# Recognizing a DOMON Domain with a Helical Minibinder

A surface that mixes greasy side chains with charged ones poses a double problem. A partner must shield the hydrocarbon from water while replacing the hydrogen bonds that polar groups surrender on binding. The site studied here, on a DOMON domain-containing protein from Portibacter lacus, was such a surface, built from strands and loops. The binder was a three-helix miniprotein of 67 residues. All structures and outcomes reflect a prediction model's view of the interface, and none was measured in a laboratory.

Target sequence: MTILNTGVSYNNIISKNGMTVEWIFLDEKNIKFKVTSPEKGWVAIGLNTENELVGSNLIMAAVSDKQNLISDRYIVDFGDHQSVVSLGAESQVELISAVEGKKGTVVEFILKTKTLDEYHFNIARKQKFYLVMAYSREDDFSHHSAMRTSVEIIF

Starting binder: MSEEDRKLLKFVIKLGFLGPPTPEYYAKLMEIFRLLVAASREAGRPLTEDEADALFNEYFERVVDGR

Predicted complex (target, then binder):
Amino acid sequence: MTILNTGVSYNNIISKNGMTVEWIFLDEKNIKFKVTSPEKGWVAIGLNTENELVGSNLIMAAVSDKQNLISDRYIVDFGDHQSVVSLGAESQVELISAVEGKKGTVVEFILKTKTLDEYHFNIARKQKFYLVMAYSREDDFSHHSAMRTSVEIIF
Amino acid sequence: MSEEDRKLLKFVIKLGFLGPPTPEYYAKLMEIFRLLVAASREAGRPLTEDEADALFNEYFERVVDGR
Repeated sequence: MTILNTGVSYNNIISKNGMTVEWIFLDEKNIKFKVTSPEKGWVAIGLNTENELVGSNLIMAAVSDKQNLISDRYIVDFGDHQSVVSLGAESQVELISAVEGKKGTVVEFILKTKTLDEYHFNIARKQKFYLVMAYSREDDFSHHSAMRTSVEIIF
Repeated sequence: MSEEDRKLLKFVIKLGFLGPPTPEYYAKLMEIFRLLVAASREAGRPLTEDEADALFNEYFERVVDGR
């Protein structure tokens, strides 16, 4: 059996304000993401079927001196996002890689597309979503972003 | 407040949420909103979404990060 080192060729890309998000469906139940920022702090993407912040699934990741971090979060209210674990659900993300250097931060993770909880969206091919893209100069997830934007995408 | 200004306010609120829920931060977001309104009036037309996005991020650096 051959395991492909480069077995994921991302076939979707969006770039804005120096940040890049790439994705590919590994199958109907799993999307792999690659998120690239020009800074050394956290990276984040937010997903919602509506053009609203409240109710978005927010995935944040960082490379720190001691460990790589990923957090599957939900925006409960304006200025308030919490891990789905703290809200009583299971995290639906798996960190694959996280690299930080003088050129910035690159994070890869897999997100499950089907859940029964109220904090995630079921995602299908060709479905319209609003994507929040943000990064920071700091690894503390409570620290404000250095860049933030929102774009409409089609999965 | 004009419809144009209302749209800019909604834009600022949407993109500004990834920050601390404090009155000090919210005051800074309102200053950014005022700068966007001023830019729109200087242009003599509504800002495009890309213009508003670029200016929001520029003003955020100045107002929030002191750069």

At the start, the binder's first helix and following loop met the target's Trp42, Leu53, Leu58, Ile75 and Phe78. Its third helix faced more polar target residues, including Lys16, Arg137, His144 and Arg148. Every mutation was made in the binder, and each mutant was compared with the parent sequence, the best design up to that point.

## Phe60→Tyr

With Phe60→Tyr present, the binder's predicted hold on the target stayed about the same. In the third helix, tyrosine lay against the target's His144 and Arg148 just as phenylalanine had. Its hydroxyl found no hydrogen-bond partner on the target, which may explain the indifference. The parent sequence was kept.

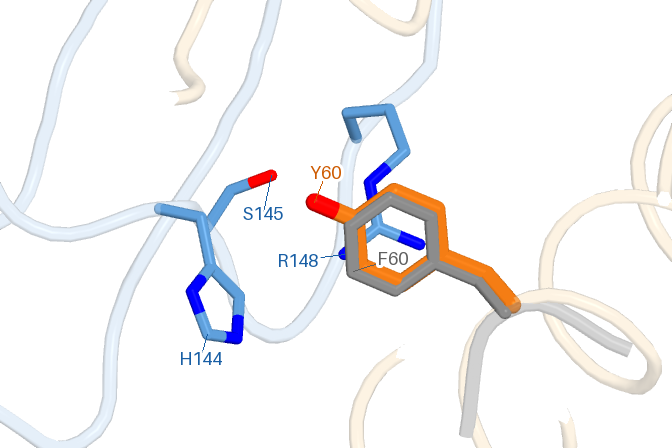
Phe60→Tyr beside target His144, Ser145 and Arg148, with the old side chain gray, the new one orange and target residues blue. Throughout, dashed lines are the polar contacts of just the one model drawn; only those that persist from model to model count as bonds in the text.

## Leu18→Trp + Pro21→His

Leu18→Trp + Pro21→His seemed inconsequential for predicted binding. Both positions lay in the loop after the first helix. Tryptophan kept leucine's contacts with target Trp42 and Leu58 and reached Val132, Ala134 and Arg148, but lost the backbone hydrogen bond to Ser145. Histidine met target Phe78 and bonded to the backbone of Gly79, which proline had only grazed. Gains and losses may have cancelled, and neither mutation was retained.

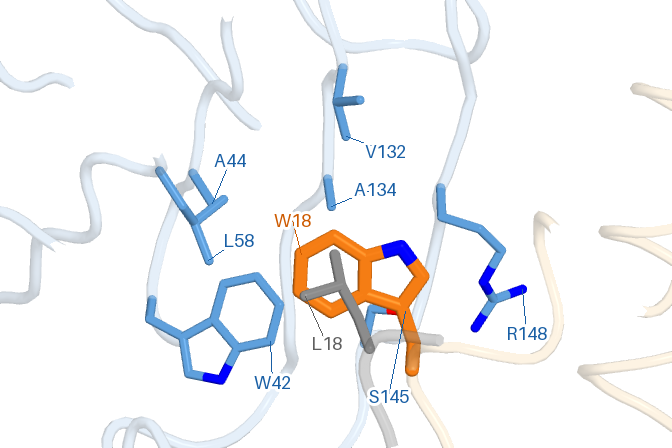
Leu18→Trp among target Trp42, Leu58, Val132, Ala134, Ser145 and Arg148.

## Asp65→Ser + Arg67→Glu

Relative to the parent sequence, Asp65→Ser + Arg67→Glu was predicted to bind worse. Near the end of the third helix, Asp65 had formed a salt bridge with target Arg137 and a hydrogen bond with His144, whereas serine merely brushed His144. Glutamate removed the like-charge pairing of the terminal Arg67 with target Arg137 but made no lasting contact itself. The lost aspartate interactions plausibly outweighed that relief, and the pair was discarded.

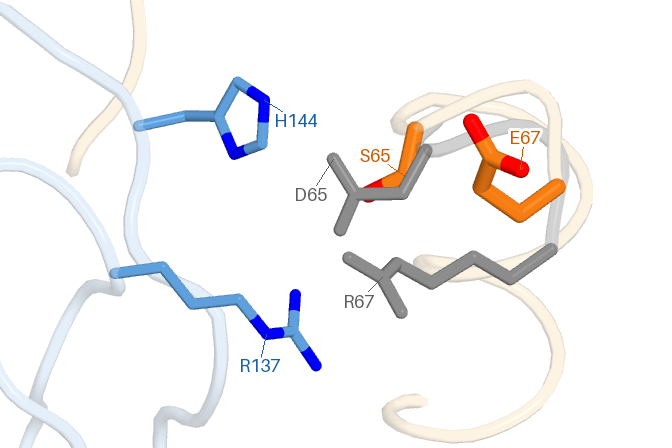
Asp65→Ser + Arg67→Glu near target Arg137 and His144.

## Phe60→His

Edited by Phe60→His, the binder was expected to bind more strongly. The imidazole preserved the contacts with target His144 and Arg148 and added a hydrogen bond to Arg148. A ring nitrogen can accept such a bond, which phenylalanine cannot offer and tyrosine's more distant hydroxyl had not made. This probably explained the gain, and the mutant became the parent sequence.

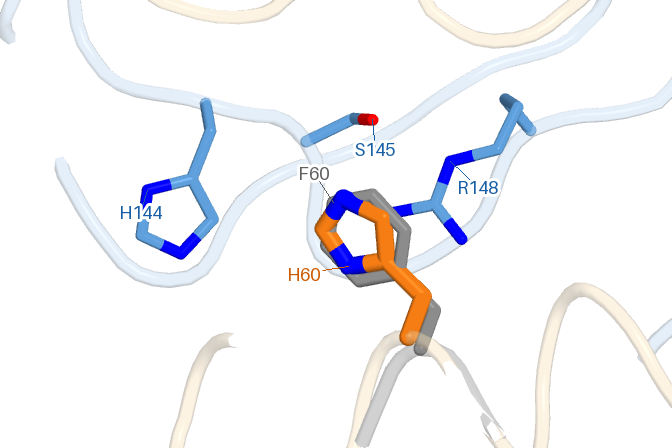
Phe60→His beside target His144, Ser145 and Arg148.

## Lys14→Glu

Lys14→Glu probably left the binder less tightly bound, according to the prediction. From the first helix, lysine had hydrogen-bonded to target Asn51 and Ser150. Glutamate lost those bonds and, although it touched target Phe78, brought a negative charge close to Glu52. Repulsion and lost bonding were both likely costs, so lysine stayed.

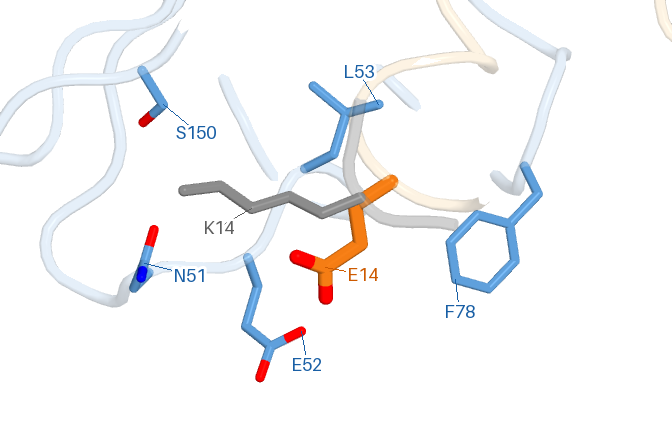
Lys14→Glu near target Asn51, Glu52, Leu53, Phe78 and Ser150.

## Tyr26→Phe

The Tyr26→Phe mutant was classed as preserving predicted affinity. Tyrosine, in the second helix, had rested against target Phe78, while phenylalanine made no persistent contact with the target. That particular contact apparently contributed little. The parent sequence stood.

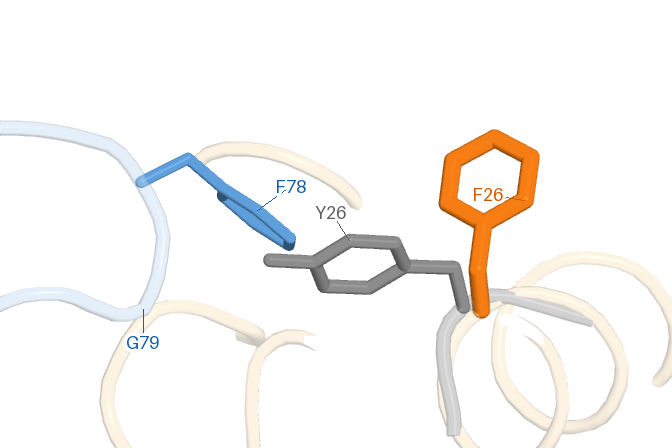
Tyr26→Phe near target Phe78 and Gly79.

## Asp53→Asn

Once Asp53→Asn was present, the modelled hold loosened greatly. The amide kept this third-helix position's hydrogen bonds to target Asn17 and Thr149 and added one to the Arg148 backbone. It lost the salt bridge to target Lys16, which paired with the binder's Asp50 instead. A carboxylate may suit this polar niche better, but the contacts did not explain so large a penalty. Aspartate was kept.

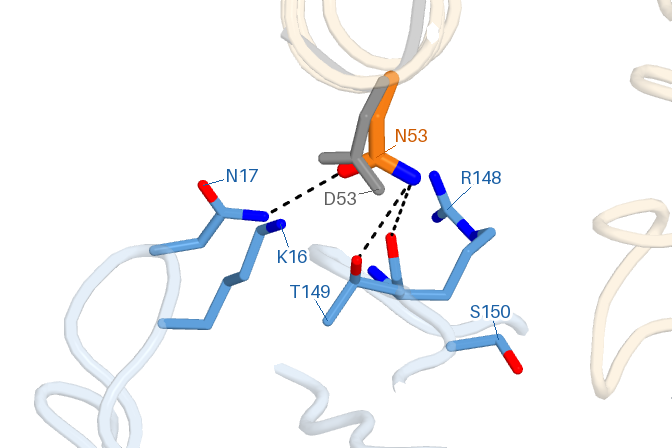
Asp53→Asn among target Lys16, Asn17, Arg148, Thr149 and Ser150.

## Leu18→Tyr

Placed in the parent sequence, Leu18→Tyr appeared highly unfavorable to predicted binding. Leucine had nestled against target Trp42 and Leu58, but the mutant could not be positioned reliably. Bulk alone was a poor explanation, since tryptophan had been tolerated alongside Pro21→His. Burying a hydroxyl among nonpolar groups may have been the difficulty. The mutation was dropped.

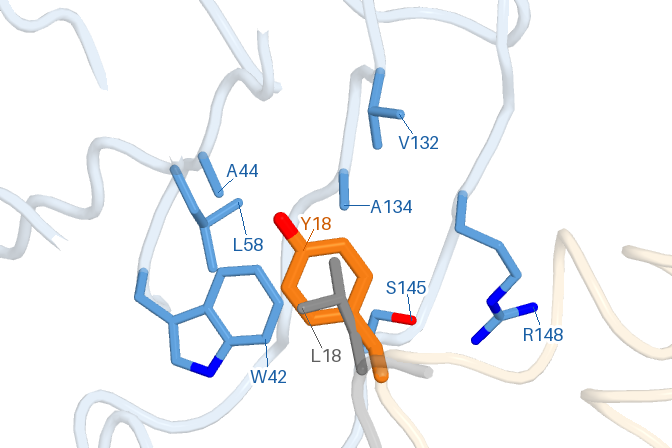
Leu18→Tyr with target Trp42, Leu58, Val132, Ala134, Ser145 and Arg148.

## Asn57→Ser

Compared with the parent sequence, Asn57→Ser was predicted to bind far worse. From the middle of the third helix, asparagine had hydrogen-bonded to both the backbone and the side chain of target Arg148. An amide can donate and accept across a span that serine's short hydroxyl probably could not cover. No trustworthy bound arrangement emerged, and asparagine remained.

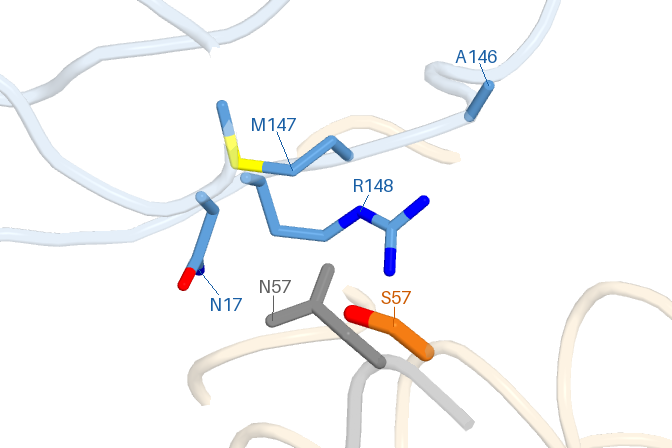
Asn57→Ser near target Asn17, Ala146, Met147 and Arg148.

## Leu18→Val

Carrying Leu18→Val, the binder was expected to bind much less strongly. Valine only skimmed target Trp42 and Leu58, and the backbone bond to Ser145 disappeared. The binder's His60 and Asp65 also lost contact with target His144. The shorter, β-branched side chain seemingly underfilled the pocket and unsettled the wider interface, so leucine was kept.

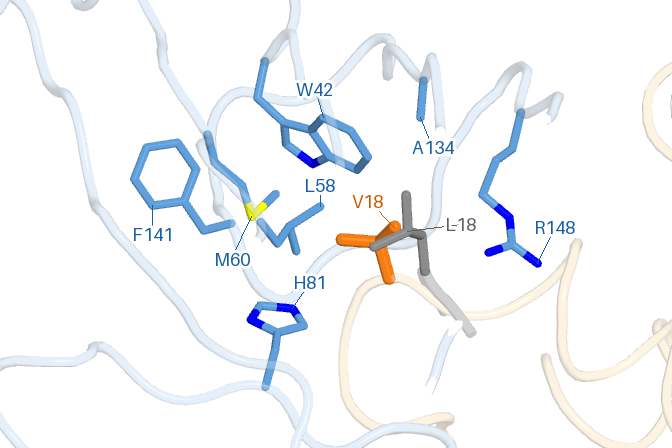
Leu18→Val among target Trp42, Leu58, His81, Ala134 and Arg148.

## Asp65→Ala

In the prediction, Asp65→Ala left the binder far less tightly bound. A methyl group could replace neither the salt bridge to target Arg137 nor the hydrogen bond to His144, and the binder's Leu18 also lost its backbone bond to target Ser145. This single mutation supported the inference that the carboxylate anchored the end of the helix. It was not retained.

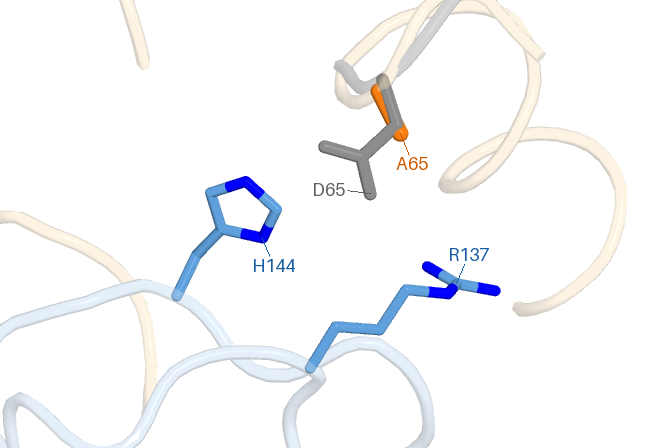
Asp65→Ala near target Arg137 and His144.

## Tyr26→Val + Leu29→Glu

The Tyr26→Val + Leu29→Glu mutant was rated as sharply lowering predicted affinity. In the second helix, valine gave up the contact with target Phe78, while glutamate formed a salt bridge with Arg148 where leucine had made no regular contact. The binder's Asn57 meanwhile lost its bond to that arginine's side chain, and His60 parted from target His144. The new ion pair may have disrupted a better network, though the mutations' effects could not be separated. Both were discarded.

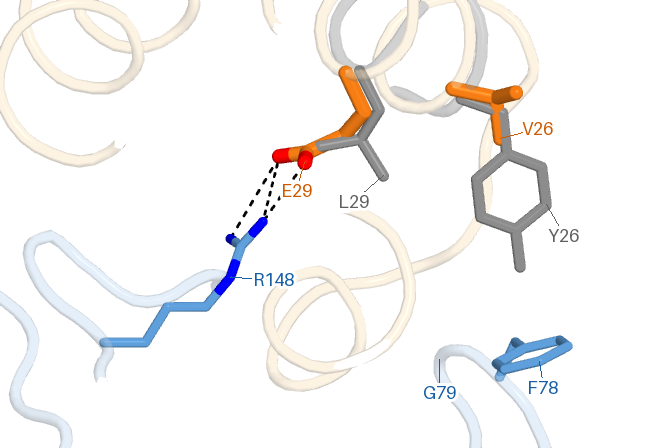
Tyr26→Val + Leu29→Glu near target Phe78, Gly79 and Arg148.

## Lys14→Leu + Asp53→Gln

With Lys14→Leu + Asp53→Gln in place, the predicted hold slackened severely, and no dependable complex was obtained. Leucine could not reproduce lysine's hydrogen bonds to target Asn51 and Ser150. Glutamine put a longer, neutral group where aspartate had engaged target Lys16, Asn17 and Thr149. Either change could have been responsible, and the parent sequence stood.

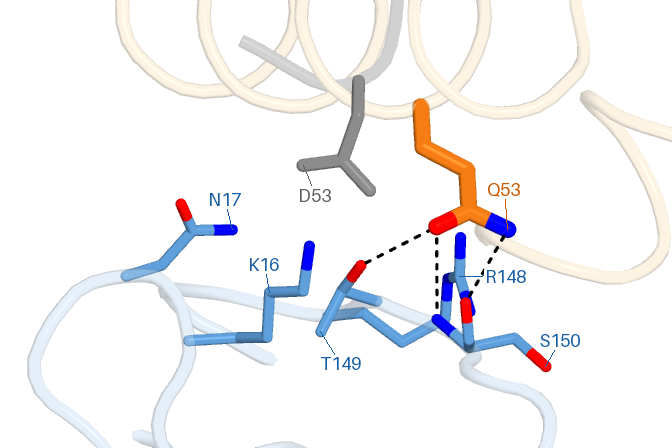
Asp53→Gln among target Lys16, Asn17, Arg148, Thr149 and Ser150.

## Tyr25→Ser + Asp50→Trp

Tyr25→Ser + Asp50→Trp seemed strongly unfavorable to computed binding. Tyr25 in the second helix had only grazed target His144, as Asp50 in the third had grazed Lys16. Such faint contacts did not explain why the mutant lacked a credible binding mode, though an effect on the binder's own fold was possible. Neither mutation was kept.

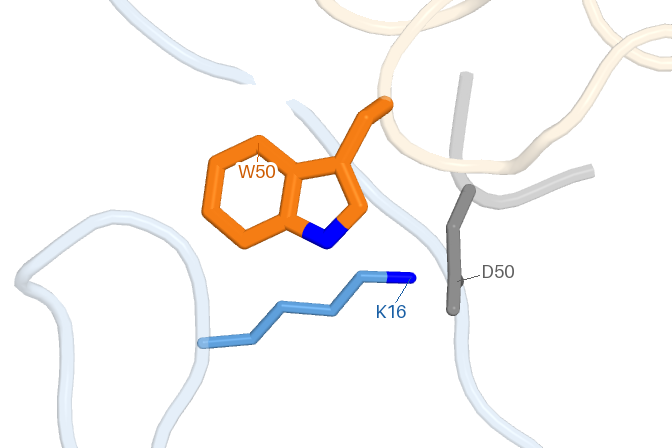
Asp50→Trp near target Lys16, with the mutant laid onto the earlier design's pose.

## Phe17→Met + Pro21→Ala

Relative to the parent sequence, Phe17→Met + Pro21→Ala was predicted to bind better. At the end of the first helix, phenylalanine had touched target Leu53, Ile75 and Val132. Methionine lay against Leu53, Val54 and Phe78 and made a backbone hydrogen bond with Gly79. Alanine traded proline's contact with target Gly79 for one with Phe78, which the binder's Tyr25 also joined.

Elsewhere, binder Asp50 paired with target Lys16, while binder Leu18 and His60 lost their links to target Ser145 and His144, respectively. Greater flexibility may have let the binder settle around the target's Phe78 loop, but neither mutation could be credited alone. Both entered the parent sequence.

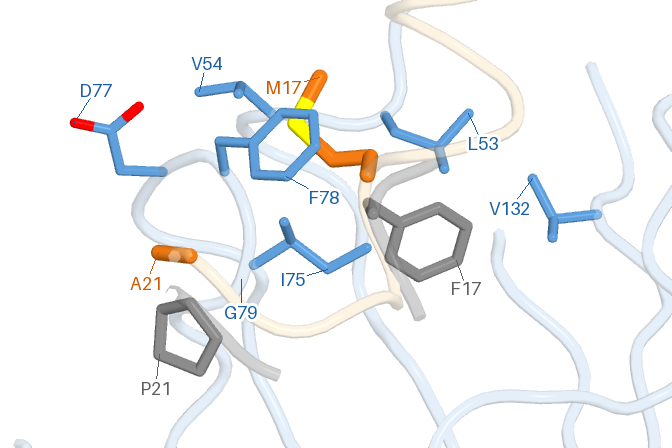
Phe17→Met + Pro21→Ala near target Leu53, Val54, Ile75, Phe78, Gly79 and Val132.

## Met17→Leu + Glu61→Asp

Altered by Met17→Leu + Glu61→Asp, the binder was expected to bind less strongly. Leucine reproduced methionine's contacts, including the backbone bond to target Gly79, and aspartate kept the third-helix salt bridge to target Arg137. The contacts therefore did not account for the decline. The pair was set aside.

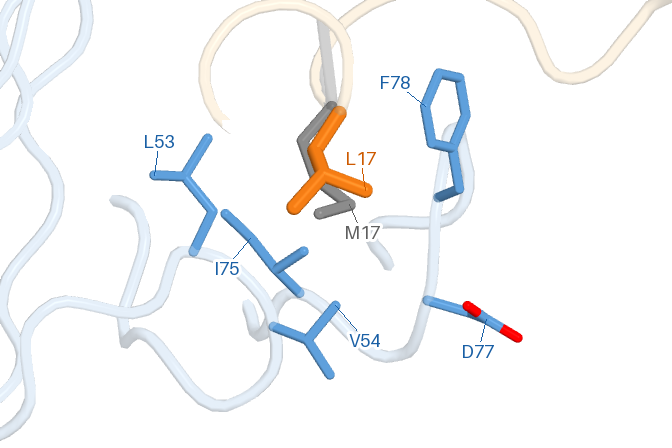
Met17→Leu beside target Leu53, Val54, Ile75, Asp77 and Phe78.

## Leu18→Met + Arg67→Val

Leu18→Met + Arg67→Val probably left the binder much less tightly bound, as modelled. In this parent sequence, Leu18 sat only loosely among target residues including Leu53, Leu58 and Ile75, and Arg67 still lay against target Arg137. The mutant had no reliable placement, leaving the cause unclear, although methionine fitted a pattern of sensitivity at position 18. Both mutations were dropped.

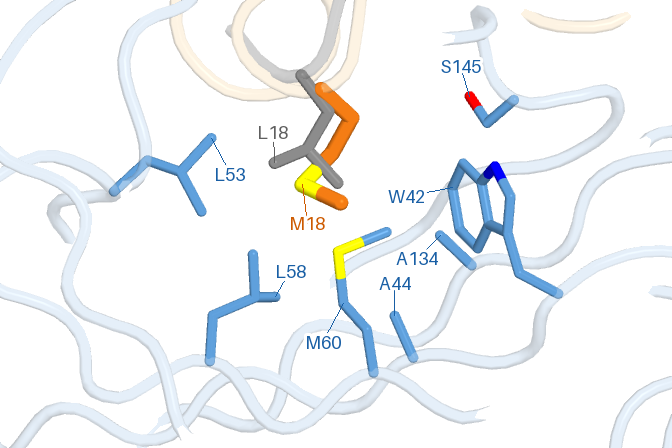
Leu18→Met with target Trp42, Leu53, Leu58, Met60, Ala134 and Ser145.

## Leu15→Gln

The Leu15→Gln mutant was classed as enhancing predicted affinity. In the first helix, glutamine kept leucine's contact with target Arg148 but released Thr149, and the binder's His60 regained target His144. A polar side chain may be more comfortable beside a charged guanidinium, though it made no new hydrogen bond.

The gain came even though binder Lys14 lost its bond to target Ser150 and binder Asp53 lost its salt bridge to Lys16, suggesting that neither link was indispensable. This mutant became the parent sequence.

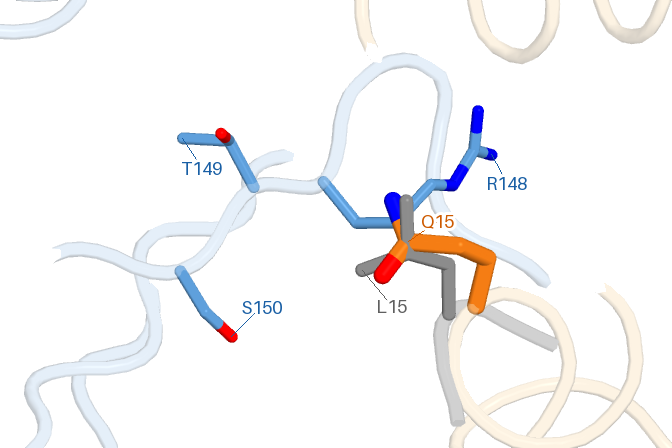
Leu15→Gln beside target Arg148, Thr149 and Ser150.

## Gly16→Met

With Gly16→Met present, the computed hold loosened markedly. Methionine pressed on target Phe78, which the first-helix glycine had hardly reached, and binder Gln15 gained a hydrogen bond to target Arg148. However, binder Lys14 lost target Asn51 and Leu53, and Met17 lost its backbone bond to Gly79. The added bulk probably displaced its neighbors, and glycine was kept.

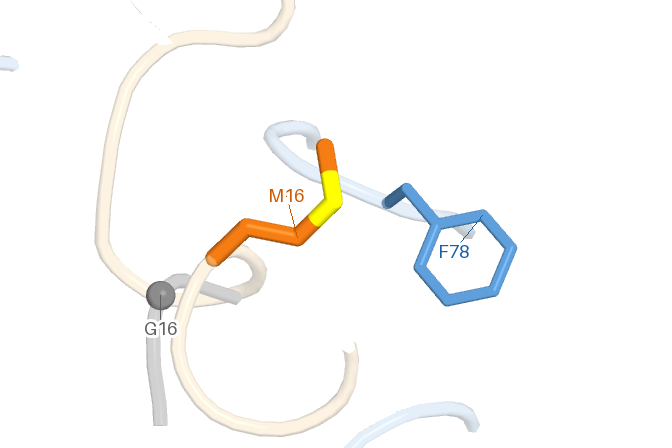
Gly16→Met beside target Phe78.

## The resulting binder

The best design overall combined Leu15→Gln + Phe17→Met + Pro21→Ala + Phe60→His. It was predicted to bind far better than the starting binder, and its interface was modelled with confidence.

Final binder: MSEEDRKLLKFVIKQGMLGPATPEYYAKLMEIFRLLVAASREAGRPLTEDEADALFNEYHERVVDGR

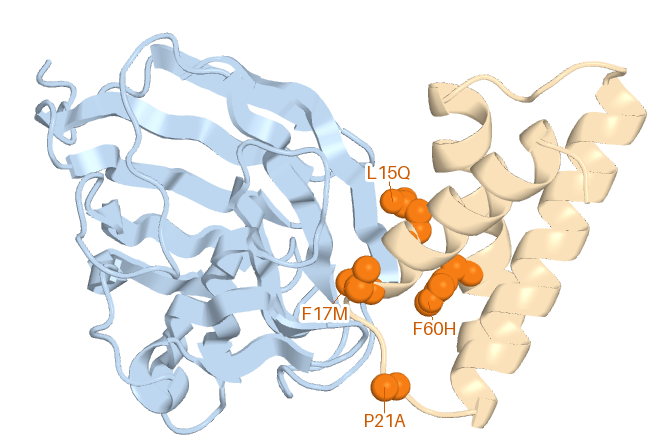
The final complex, with the target pale blue, the binder pale orange and side chains that differ from the start as orange spheres.

## What the target asked of a binder

On the nonpolar side, the predictions favored surrounding target Phe78 with binder Ile13, Met17, Ala21, Tyr25, Tyr26 and Leu29, while leaving glycine at position 16. Met17 and Ala21 earned their place as a pair. Binder position 18 was best left as leucine, which finally rested on target Leu58 and Ile75. Tyrosine and valine were costly there, and tryptophan was merely tolerated in a double mutant.

On the polar side, they favored hydrogen bonds to target Arg148 from binder Asn57 and His60, with Gln15 and Phe56 alongside. Binder carboxylates served at position 53, facing target Asn17 and Thr149, and at position 65, facing Arg137 and His144, supported by Glu61. Binder Lys14 supplied a hydrogen-bond donor for target Asn51.

The predictions argued against neutralizing binder Asp53 or Asp65, shortening Asn57, crowding position 16, or placing an acid near target Glu52. Extra contacts were no guarantee of stronger predicted binding, especially when they came at the expense of an established hydrogen-bond network.